The target was an RHS repeat protein from Vibrio coralliilyticus.

Target sequence: MTRHQYDEAGRLAFDIDGLNYATGYEYDAAHRVIRTTRYAKPVTGGEWLTASAANRVSESVYDAQGRLRFTISEKGEVSERGYDPMGRVTHTIRYDESVALADRSEAAMAAFKAKLAQEVQAGRVRSELSVFDALGRLRFELDGEGYLVEYHYNRHSEKSRKKEYVNNQALQAALEAVRRQDSTL

Starting minibinder: MLRTAKVTVKAKGKEESFTLIYDEDASAEDIQHAMLFGILQILVKYDIDLSSPIEVIVERDGKEEKVNLN

The two are predicted to dock like this:
Amino acid sequence: MTRHQYDEAGRLAFDIDGLNYATGYEYDAAHRVIRTTRYAKPVTGGEWLTASAANRVSESVYDAQGRLRFTISEKGEVSERGYDPMGRVTHTIRYDESVALADRSEAAMAAFKAKLAQEVQAGRVRSELSVFDALGRLRFELDGEGYLVEYHYNRHSEKSRKKEYVNNQALQAALEAVRRQDSTL
Amino acid sequence: MLRTAKVTVKAKGKEESFTLIYDEDASAEDIQHAMLFGILQILVKYDIDLSSPIEVIVERDGKEEKVNLN
């Protein structure tokens, strides 16, 4: 028998499955779930929501507009999202290495972001970019391998797909040459 | 600190520029993605396919570099 318990604000605080294993939920001030904990020990025998390194925890981090910015899986896998002004996901970064968020303090969040920045610098990520046409249909997509995919739509909105090389290295080199200004060396 | 560069796209007889605004401390990948995003928005605006020759000019403080996107 599954049981549900609610906090004082009426939000689901945890549930208990038919084997007495609990799943707990924590919320931010906007009532969004920010942490889900699957407890490793059942609630039987006087043990109740026991803290343990074996508990399986996932995290969600939101931006100032309330949109999901980071997710951290139970295995520590981080995904990051960026948005356009209309709220559509325009870029996604998937991190190859696990990165932990120690807590939600400003210092821990800054350390988390700094570590993610190091992973991007090292190229241990898979990045995607999406660009939409005026009708809101996907027009271009940068895949995680650095190829640009373009999508065409006929007059019946039937989609066709074409994968093209993009000279990413030359773009990066051009920007870097302009940023450094050769005379500053 | 925030920095700017002018990015110009030339393709199929069209020429349009945008200002790339970036944090000088941002990763190269982040800045490249922001630049490519602006370029692709211009291609969408003029319905330009990647099969067309596309020239990109990046400039800051009188220095410029030219790149063929494809």
């Amino acid at each position: 028998m599954t049981r549900h318990q609610y906090d004082e604000a009426g939000r689901l605080a945890f549930d208990i499955d038919g084997l007495n294993y609990a799943t707990g939920y924590e919320y931010d001030a906007a009532h969004r779930v920010i942490r889900t904990t699957r407890y490793a020990k059942p609630v039987t025998g006087g043990e109740w929501l026991t803290a343990s390194a074996a508990n399986r925890v996932s995290e969600s981090v939101y931006d100032a507009q309330g949109r999901l910015r980071f997710t951290i899986s139970e295995k520590g896998e981080v995904s990051e999202r960026g948005y356009d002004p209309m709220g559509r996901v325009t870029h996604t970064i998937r991190y190859d290495e696990s990165v932990a968020l120690a807590d939600r303090s400003e210092a821990a969040m800054a350390a988390f972001k700094a570590k993610l920045a190091q992973e991007v610098q090292a190229g241990r990520v898979r990045s995607e970019l999406s660009v939409f046409d005026a009708l809101g249909r996907l027009r271009f997509e940068l895949d995680g391998e650095g190829y640009l995919v373009e999508y065409h739509y006929n007059r019946h909105s039937e989609k066709s797909r074409k994968k093209e090389y993009v000279n990413n290295q030359a773009l990066q080199a051009a920007l870097e040459a302009v940023r450094r200004q050769d005379s500053t060396l | 600190m925030l920095r700017t560069a002018k990015v110009t796209v030339k393709a199929k007889g069209k020429e349009e520029s945008f200002t790339l605004i970036y944090d000088e401390d941002a990763s190269a990948e982040d800045i490249q993605h922001a630049m490519l995003f602006g370029i692709l928005q211009i291609l969408v605006k003029y319905d330009i396919d990647l099969s067309s020759p596309i020239e990109v000019i990046v400039e800051r403080d009188g220095k410029e570099e030219k790149v063929n996107l494809n």

All structures and binding effects described here were computed, and none were measured.

## Round 1

The binder mutant Leu50 to Glu with Arg60 to Gln was classed as strongly reducing predicted affinity relative to the start. Leu50, in a loop, had rested against target Phe140, Leu148, Glu150 and Glu164. Glutamate kept only target Glu150, a like charge, so repulsion and lost hydrophobic contact were plausible causes. In strand 3, Gln60 still met target Val178 but lost the hydrogen bond to the target Arg179 backbone.

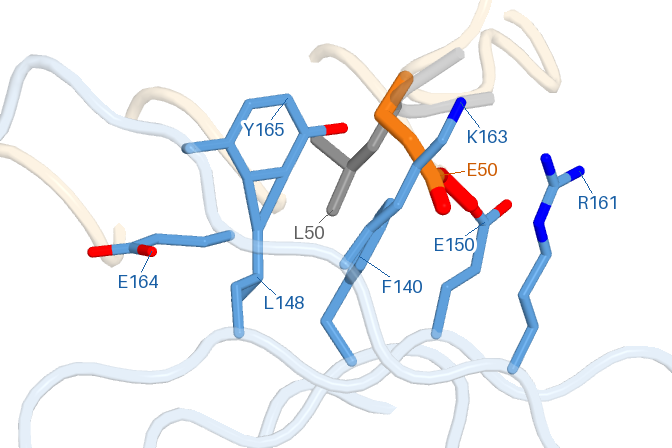
Binder Leu50 to Glu (old side chain gray, new orange) is shown with target Phe140, Leu148, Glu150 and Glu164 (blue). Here and below, any dashes link polar atoms that lie close in one sampled model; only those that persist from model to model count as bonds in the text.

## Round 2

In silico, binder Leu40 to Val with Val44 to Lys was expected to lower affinity sharply. In the helix, Leu40 had covered target Val131, Phe140 and Leu148, while Val44 met target Asp133, Arg139 and Phe140. The variant could not be placed reliably. A shorter side chain at 40 may have left a gap, and lysine may have been crowded or repelled by target Arg139.

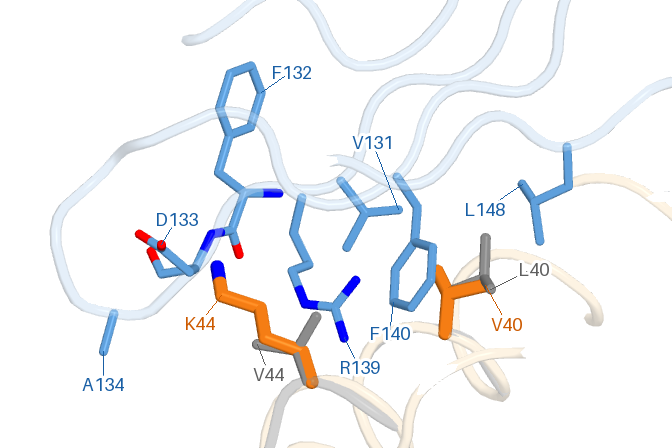
Binder Leu40 to Val and Val44 to Lys are overlaid on the earlier pose near target Val131, Arg139 and Phe140.

## Round 3

The calculation placed binder Met35 to Ser with Leu40 to Gly far below the starting design. Met35 had lain against target Leu171 and Leu175, so the changes stripped helix side chains from two hydrophobic patches. No dependable complex emerged. Lost packing was a likely cause, and glycine may also have loosened the helix.

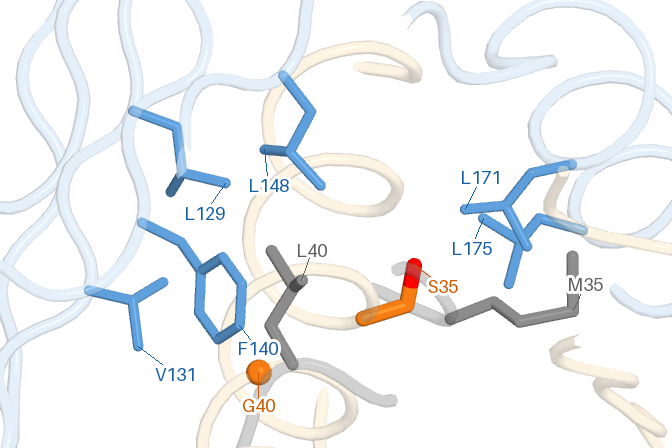
Binder Met35 to Ser and Leu40 to Gly appear with target Val131, Phe140, Leu171 and Leu175.

## Round 4

For predicted binding, binder Gly13 to Asp with Gln32 to Gly was about neutral, and the starting design was retained. Loop position 13 had no consistent target contact in either form. In the helix, Gln32 had hydrogen-bonded to the target Asn168 backbone, whereas glycine only grazed target Asn168 and Gln172. That bond therefore seemed dispensable.

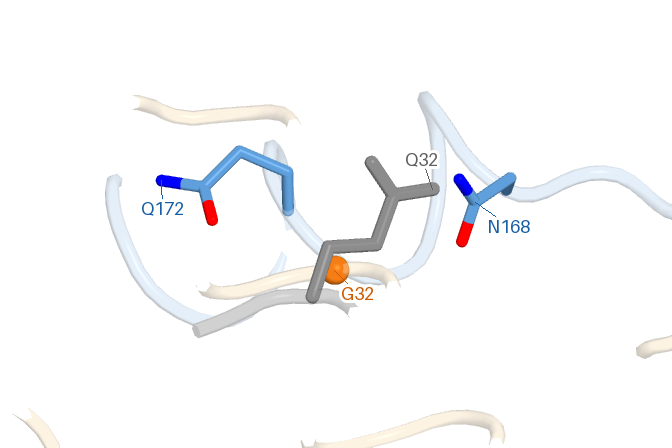
Binder Gln32 to Gly is shown beside target Asn168 and Gln172.

## Round 5

Together, binder Ser27 to Phe, Gln41 to Tyr and Leu69 to Pro were predicted to strongly disfavor complex formation. Ser27 and Gln41 had hardly reached the target, but loop residue Leu69 had contacted target Val166 and Leu171 and shared a backbone hydrogen bond with target Asn167. Proline, lacking an amide hydrogen, could have broken that pairing, although the variant's placement was too uncertain to tell.

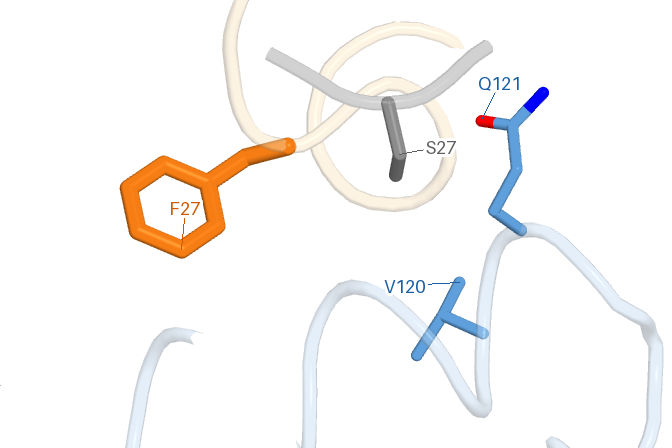
Binder Ser27 to Phe is overlaid on the earlier pose beside target Val120 and Gln121.

## Round 6

With binder Asp47 to Trp and Leu50 to Val applied, modelled binding was greatly reduced. No trustworthy arrangement was found. Tryptophan could not replace the salt bridge from Asp47 to target Arg139, and valine may have been too short to span target Phe140 and Leu148. Either change could have unseated this loop.

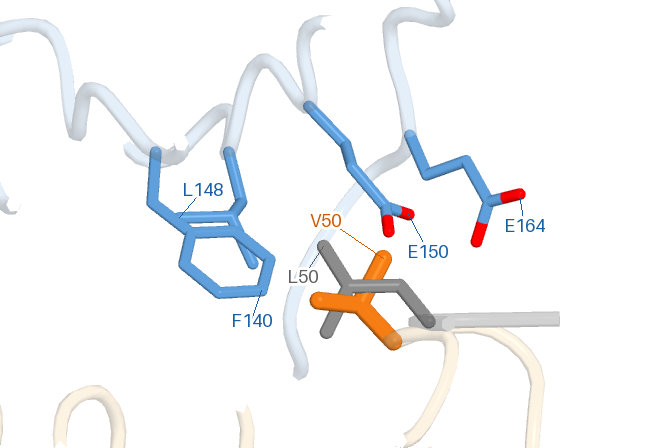
Binder Leu50 to Val appears with target Phe140, Leu148, Glu150 and Glu164.

## Round 7

The binder mutant Glu29 to Pro, Asp49 to Glu and Glu65 to Asp was classed as reducing predicted affinity. Helix residue Glu29 had touched target Val120 and hydrogen-bonded to target Ser127, while proline met target Gly123 instead. Glu49 reached target His152 but lost the salt bridge to target Arg139 and stayed near target Glu150, probably a poorer charge balance. Asp65 kept target Ala177 but lost target Ala174, and the whole binder shifted.

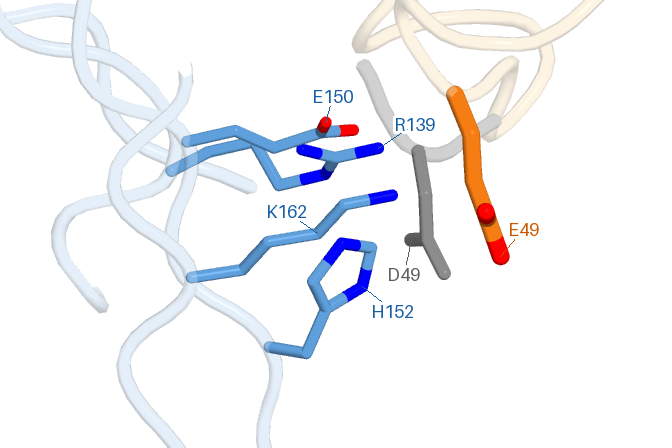
Binder Asp49 to Glu is shown among target Arg139, Glu150, His152 and Lys162.

## Round 8

In silico, binder Glu24 to Ile, Ala28 to Val and Leu50 to His were expected to lower affinity. Ile24 added contacts with target Asp182 and Leu185, and Val28 settled against target Gln172. His50 formed hydrogen bonds to target Glu150 and Glu164 but left target Phe140. The gains may not have repaid that hydrophobic loss, since polar groups must shed water to pair.

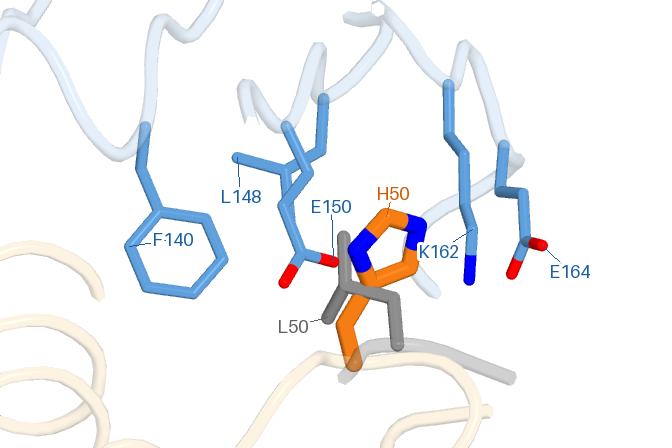
Binder Leu50 to His appears with target Phe140, Leu148, Glu150 and Glu164.

## Round 9

The calculation ranked binder Leu20 to Tyr, Ser27 to Ala and Asn68 to Asp below the start, still the best design so far. All three positions had at most glancing contacts before and after, which explained little. The binder shifted, however: Tyr22 and Glu24 lost target Arg179, and Ile31 lost target Leu175, suggesting an indirect effect.

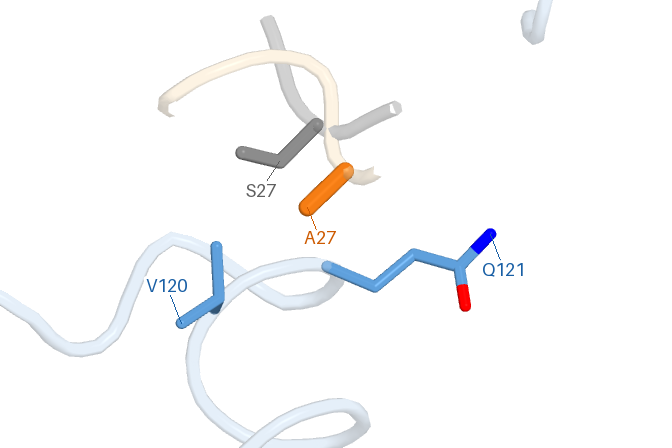
Binder Ser27 to Ala is shown beside target Val120 and Gln121.

## Round 10

For predicted binding, binder Asp23 to Leu, Asp30 to Phe and Glu65 to Lys were beneficial, and all were carried forward. Neither aspartate had engaged the target much. Now Leu23, in strand 2, lay against target Gln121 and bonded to it through the backbone, while helix residue Phe30 covered target Val120 and Gln121. Lys65, in strand 4, kept only target Ala177.

The binder also shifted, bringing Leu20 and Tyr22 onto target Val178 as Tyr22 and Glu24 left target Arg179. Nonpolar side chains probably suited the target's Val120 region better than carboxylates, but no change was tested alone.

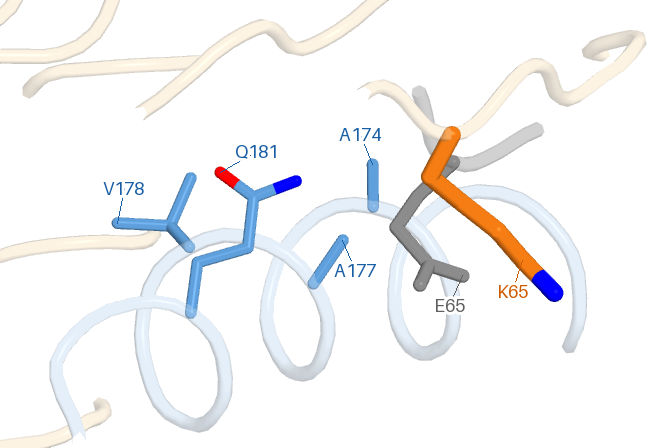
Binder Glu65 to Lys appears with target Ala174, Ala177, Val178 and Gln181.

## Round 11

Binder Leu50 to Asn with Leu69 to Tyr was predicted to strongly disfavor complex formation relative to the round 10 design. Asn50 still touched target Phe140 and Leu148 and added a hydrogen bond to target Glu164, while Tyr69 kept target Leu171. Elsewhere, Ser27 lost a bond to target Gln121, and Gln32 left target Leu175. A polar amide on a hydrophobic patch may have been costly, though the contacts hardly explained so large a drop.

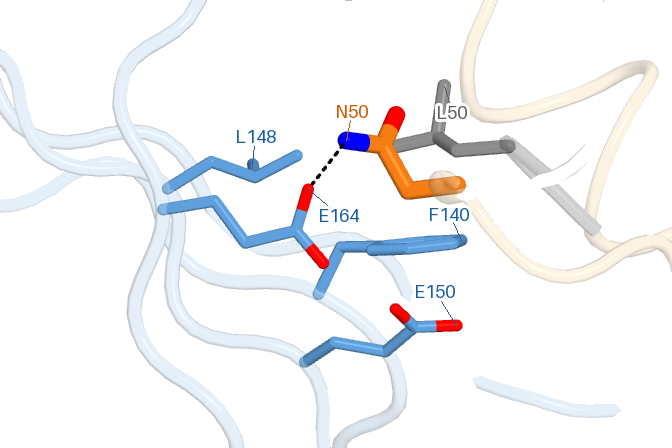
Binder Leu50 to Asn is shown with target Phe140, Leu148, Glu150 and Glu164.

## Round 12

With binder Leu36 to Phe and Val67 to Met applied, modelled binding was reduced. Helix position 36 kept target Leu171 and traded target Val166 for Leu142 and Leu148. In strand 4, position 67 traded target Ala173 for Ala174. Binder Leu23 and Ser27 each lost a hydrogen bond to target Gln121, so the larger side chains may have disturbed the fit farther away.

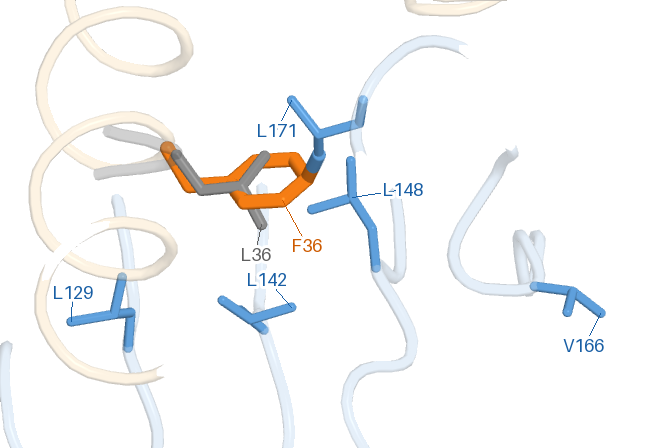
Binder Leu36 to Phe appears among target Leu142, Leu148, Val166 and Leu171.

## Round 13

The binder mutant Gln32 to Glu with Leu50 to His was classed as strongly reducing predicted affinity. Position 32 exchanged packing against target Leu175 for a hydrogen bond to target Gln172. This time His50 retained target Phe140 as well as Leu148, so losing that contact could not explain both histidine results. Polarity itself was a more consistent suspect.

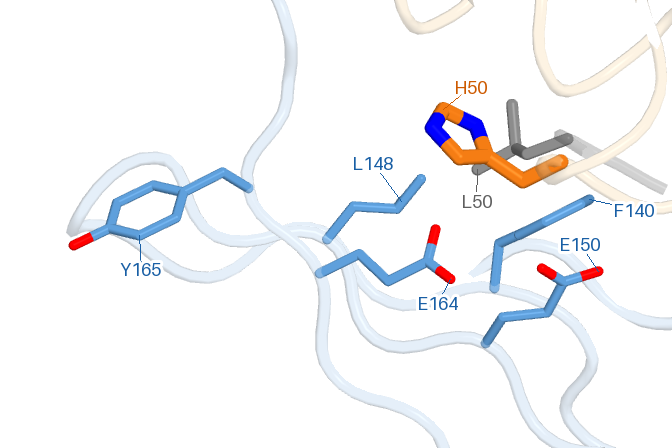
Binder Leu50 to His is shown with target Phe140, Leu148, Glu150 and Tyr165.

## Round 14

In silico, binder His33 to Lys with Leu50 to Phe was expected to raise affinity, and both changes were kept. In the helix, Lys33 preserved the contact with target Leu142 and added hydrogen bonds to the side chain and backbone of target Ser127. Phe50, like leucine, lay on target Phe140 and Leu148 and held its backbone bond to target Glu150. Lysine's reach, the larger nonpolar ring, or both could have supplied the gain.

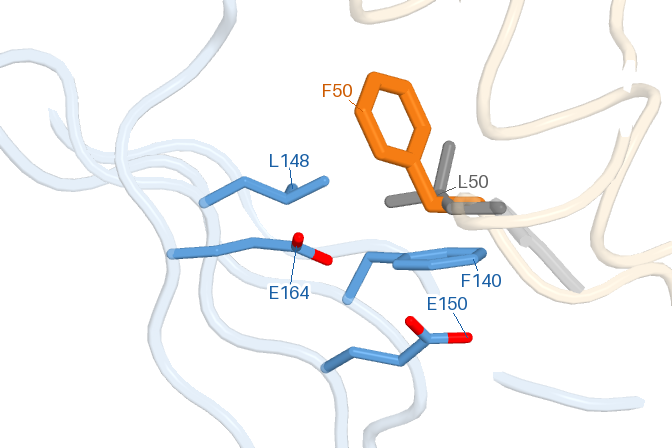
Binder Leu50 to Phe appears with target Phe140, Leu148, Glu150 and Glu164.

## Round 15

The calculation placed binder Ser27 to Tyr, Glu29 to Ser and Val58 to Leu about level with the best design so far, and they were not kept. Loop residue Tyr27 retained backbone pairing with target Gln121 but replaced serine's side-chain hydrogen bonds with packing against target Gly123. Ser29 lost already faint contacts, and Leu58 exchanged target Ala177 for Leu175. Gains and losses apparently cancelled.

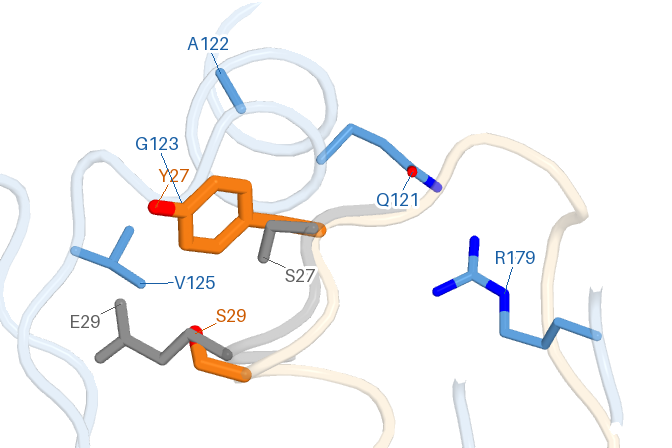
Binder Ser27 to Tyr and Glu29 to Ser are shown near target Gln121, Ala122, Gly123 and Val125.

## Round 16

For predicted binding, binder Leu23 to His with Ala28 to Tyr was roughly neutral, and neither was adopted. His23 reproduced leucine's packing and backbone bond with target Gln121, suggesting that this site did not strictly need a hydrophobic residue. Early in the helix, position 28 moved from target Leu175 to Arg179 without evident benefit from the added bulk.

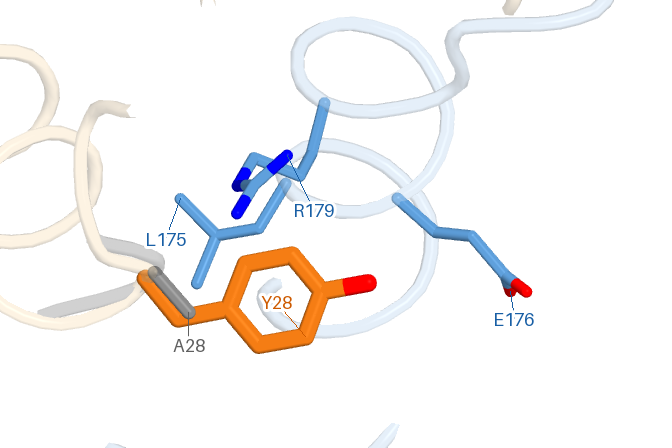
Binder Ala28 to Tyr appears beside target Leu175, Glu176 and Arg179.

## Round 17

Binder Glu29 to Gln with Val44 to Ala was predicted to favor complex formation, and both were carried forward. Glu29 had only brushed the target, whereas Gln29 settled against target Gly123. Ala44 gave up target Val131 and Asp133 but kept Arg139 and Phe140. Binder Asp47 regained its salt bridge to target Arg139 and Lys33 reached target Leu129, although Phe50 left target Phe140. The smaller side chain, the removed charge, or both may have let the helix seat better.

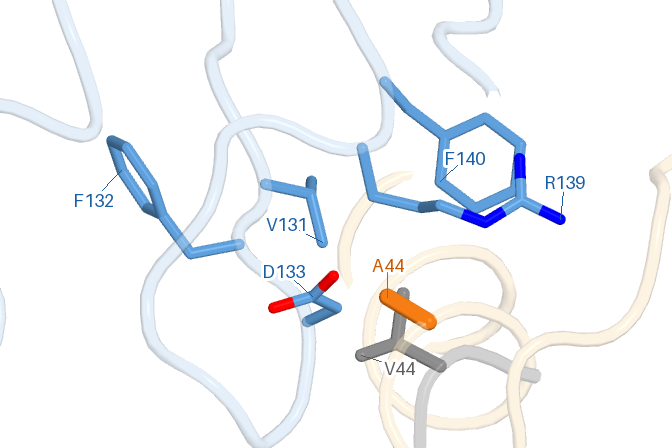
Binder Val44 to Ala is shown with target Val131, Asp133, Arg139 and Phe140.

## Round 18

With binder Phe30 to Leu and Gln41 to Ile applied, modelled binding was reduced. Leu30 still met target Val120 and Gln121, and position 41 still only skimmed target Val131. However, binder Leu23 and Ser27 lost hydrogen bonds to target Gln121. The aromatic ring may have supported that network, though an effect of Ile41 could not be excluded.

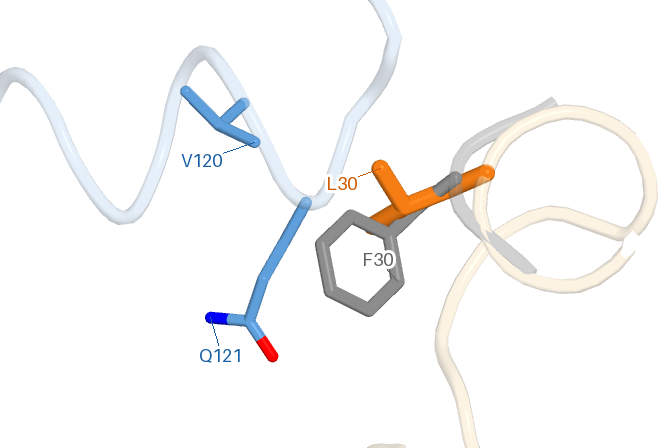
Binder Phe30 to Leu appears beside target Val120 and Gln121.

## Final design

The best design overall came from round 17 and was predicted to bind far better than the start, with a confidently modelled interface. It carried Asp23 to Leu, Glu29 to Gln, Asp30 to Phe, His33 to Lys, Val44 to Ala, Leu50 to Phe and Glu65 to Lys.

Final sequence: MLRTAKVTVKAKGKEESFTLIYLEDASAQFIQKAMLFGILQILAKYDIDFSSPIEVIVERDGKEKKVNLN

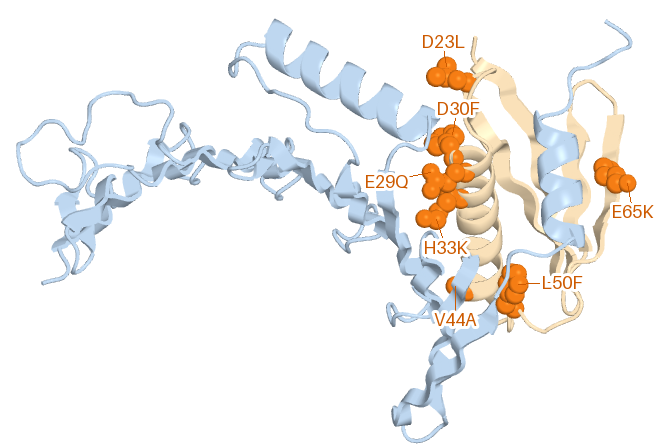
The final complex is shown with the target pale blue, the binder pale orange and side chains differing from the start as orange spheres.

## What the predictions favored

The predictions favored a hydrophobic helix face spanning two target surfaces. Binder Phe37, Leu40 and Leu43 covered the target strands around Val131, Phe140 and Leu148, while binder Ile31, Met35 and Leu36 met the target helix from Leu171 to Val178. At binder loop position 50, they favored a large nonpolar residue, leucine or phenylalanine. Every variant with glutamate, asparagine, histidine or valine there fared worse, though each carried other changes.

Around that core, the favored binder placed Phe30 on target Val120 and Gln121, with hydrogen bonds from positions 23 and 27 alongside. It had a neutral Gln29, a long donor at 33 for target Ser127, a small residue at 44, and aspartates at 47 and 49 for target Arg139.

Because changes came in groups, the cautions remained inferences. The predictions argued against shrinking binder Leu40, putting lysine at 44 or proline at 69, giving up the salt bridges to target Arg139, and trading hydrophobic cover at binder position 50 for extra hydrogen bonds.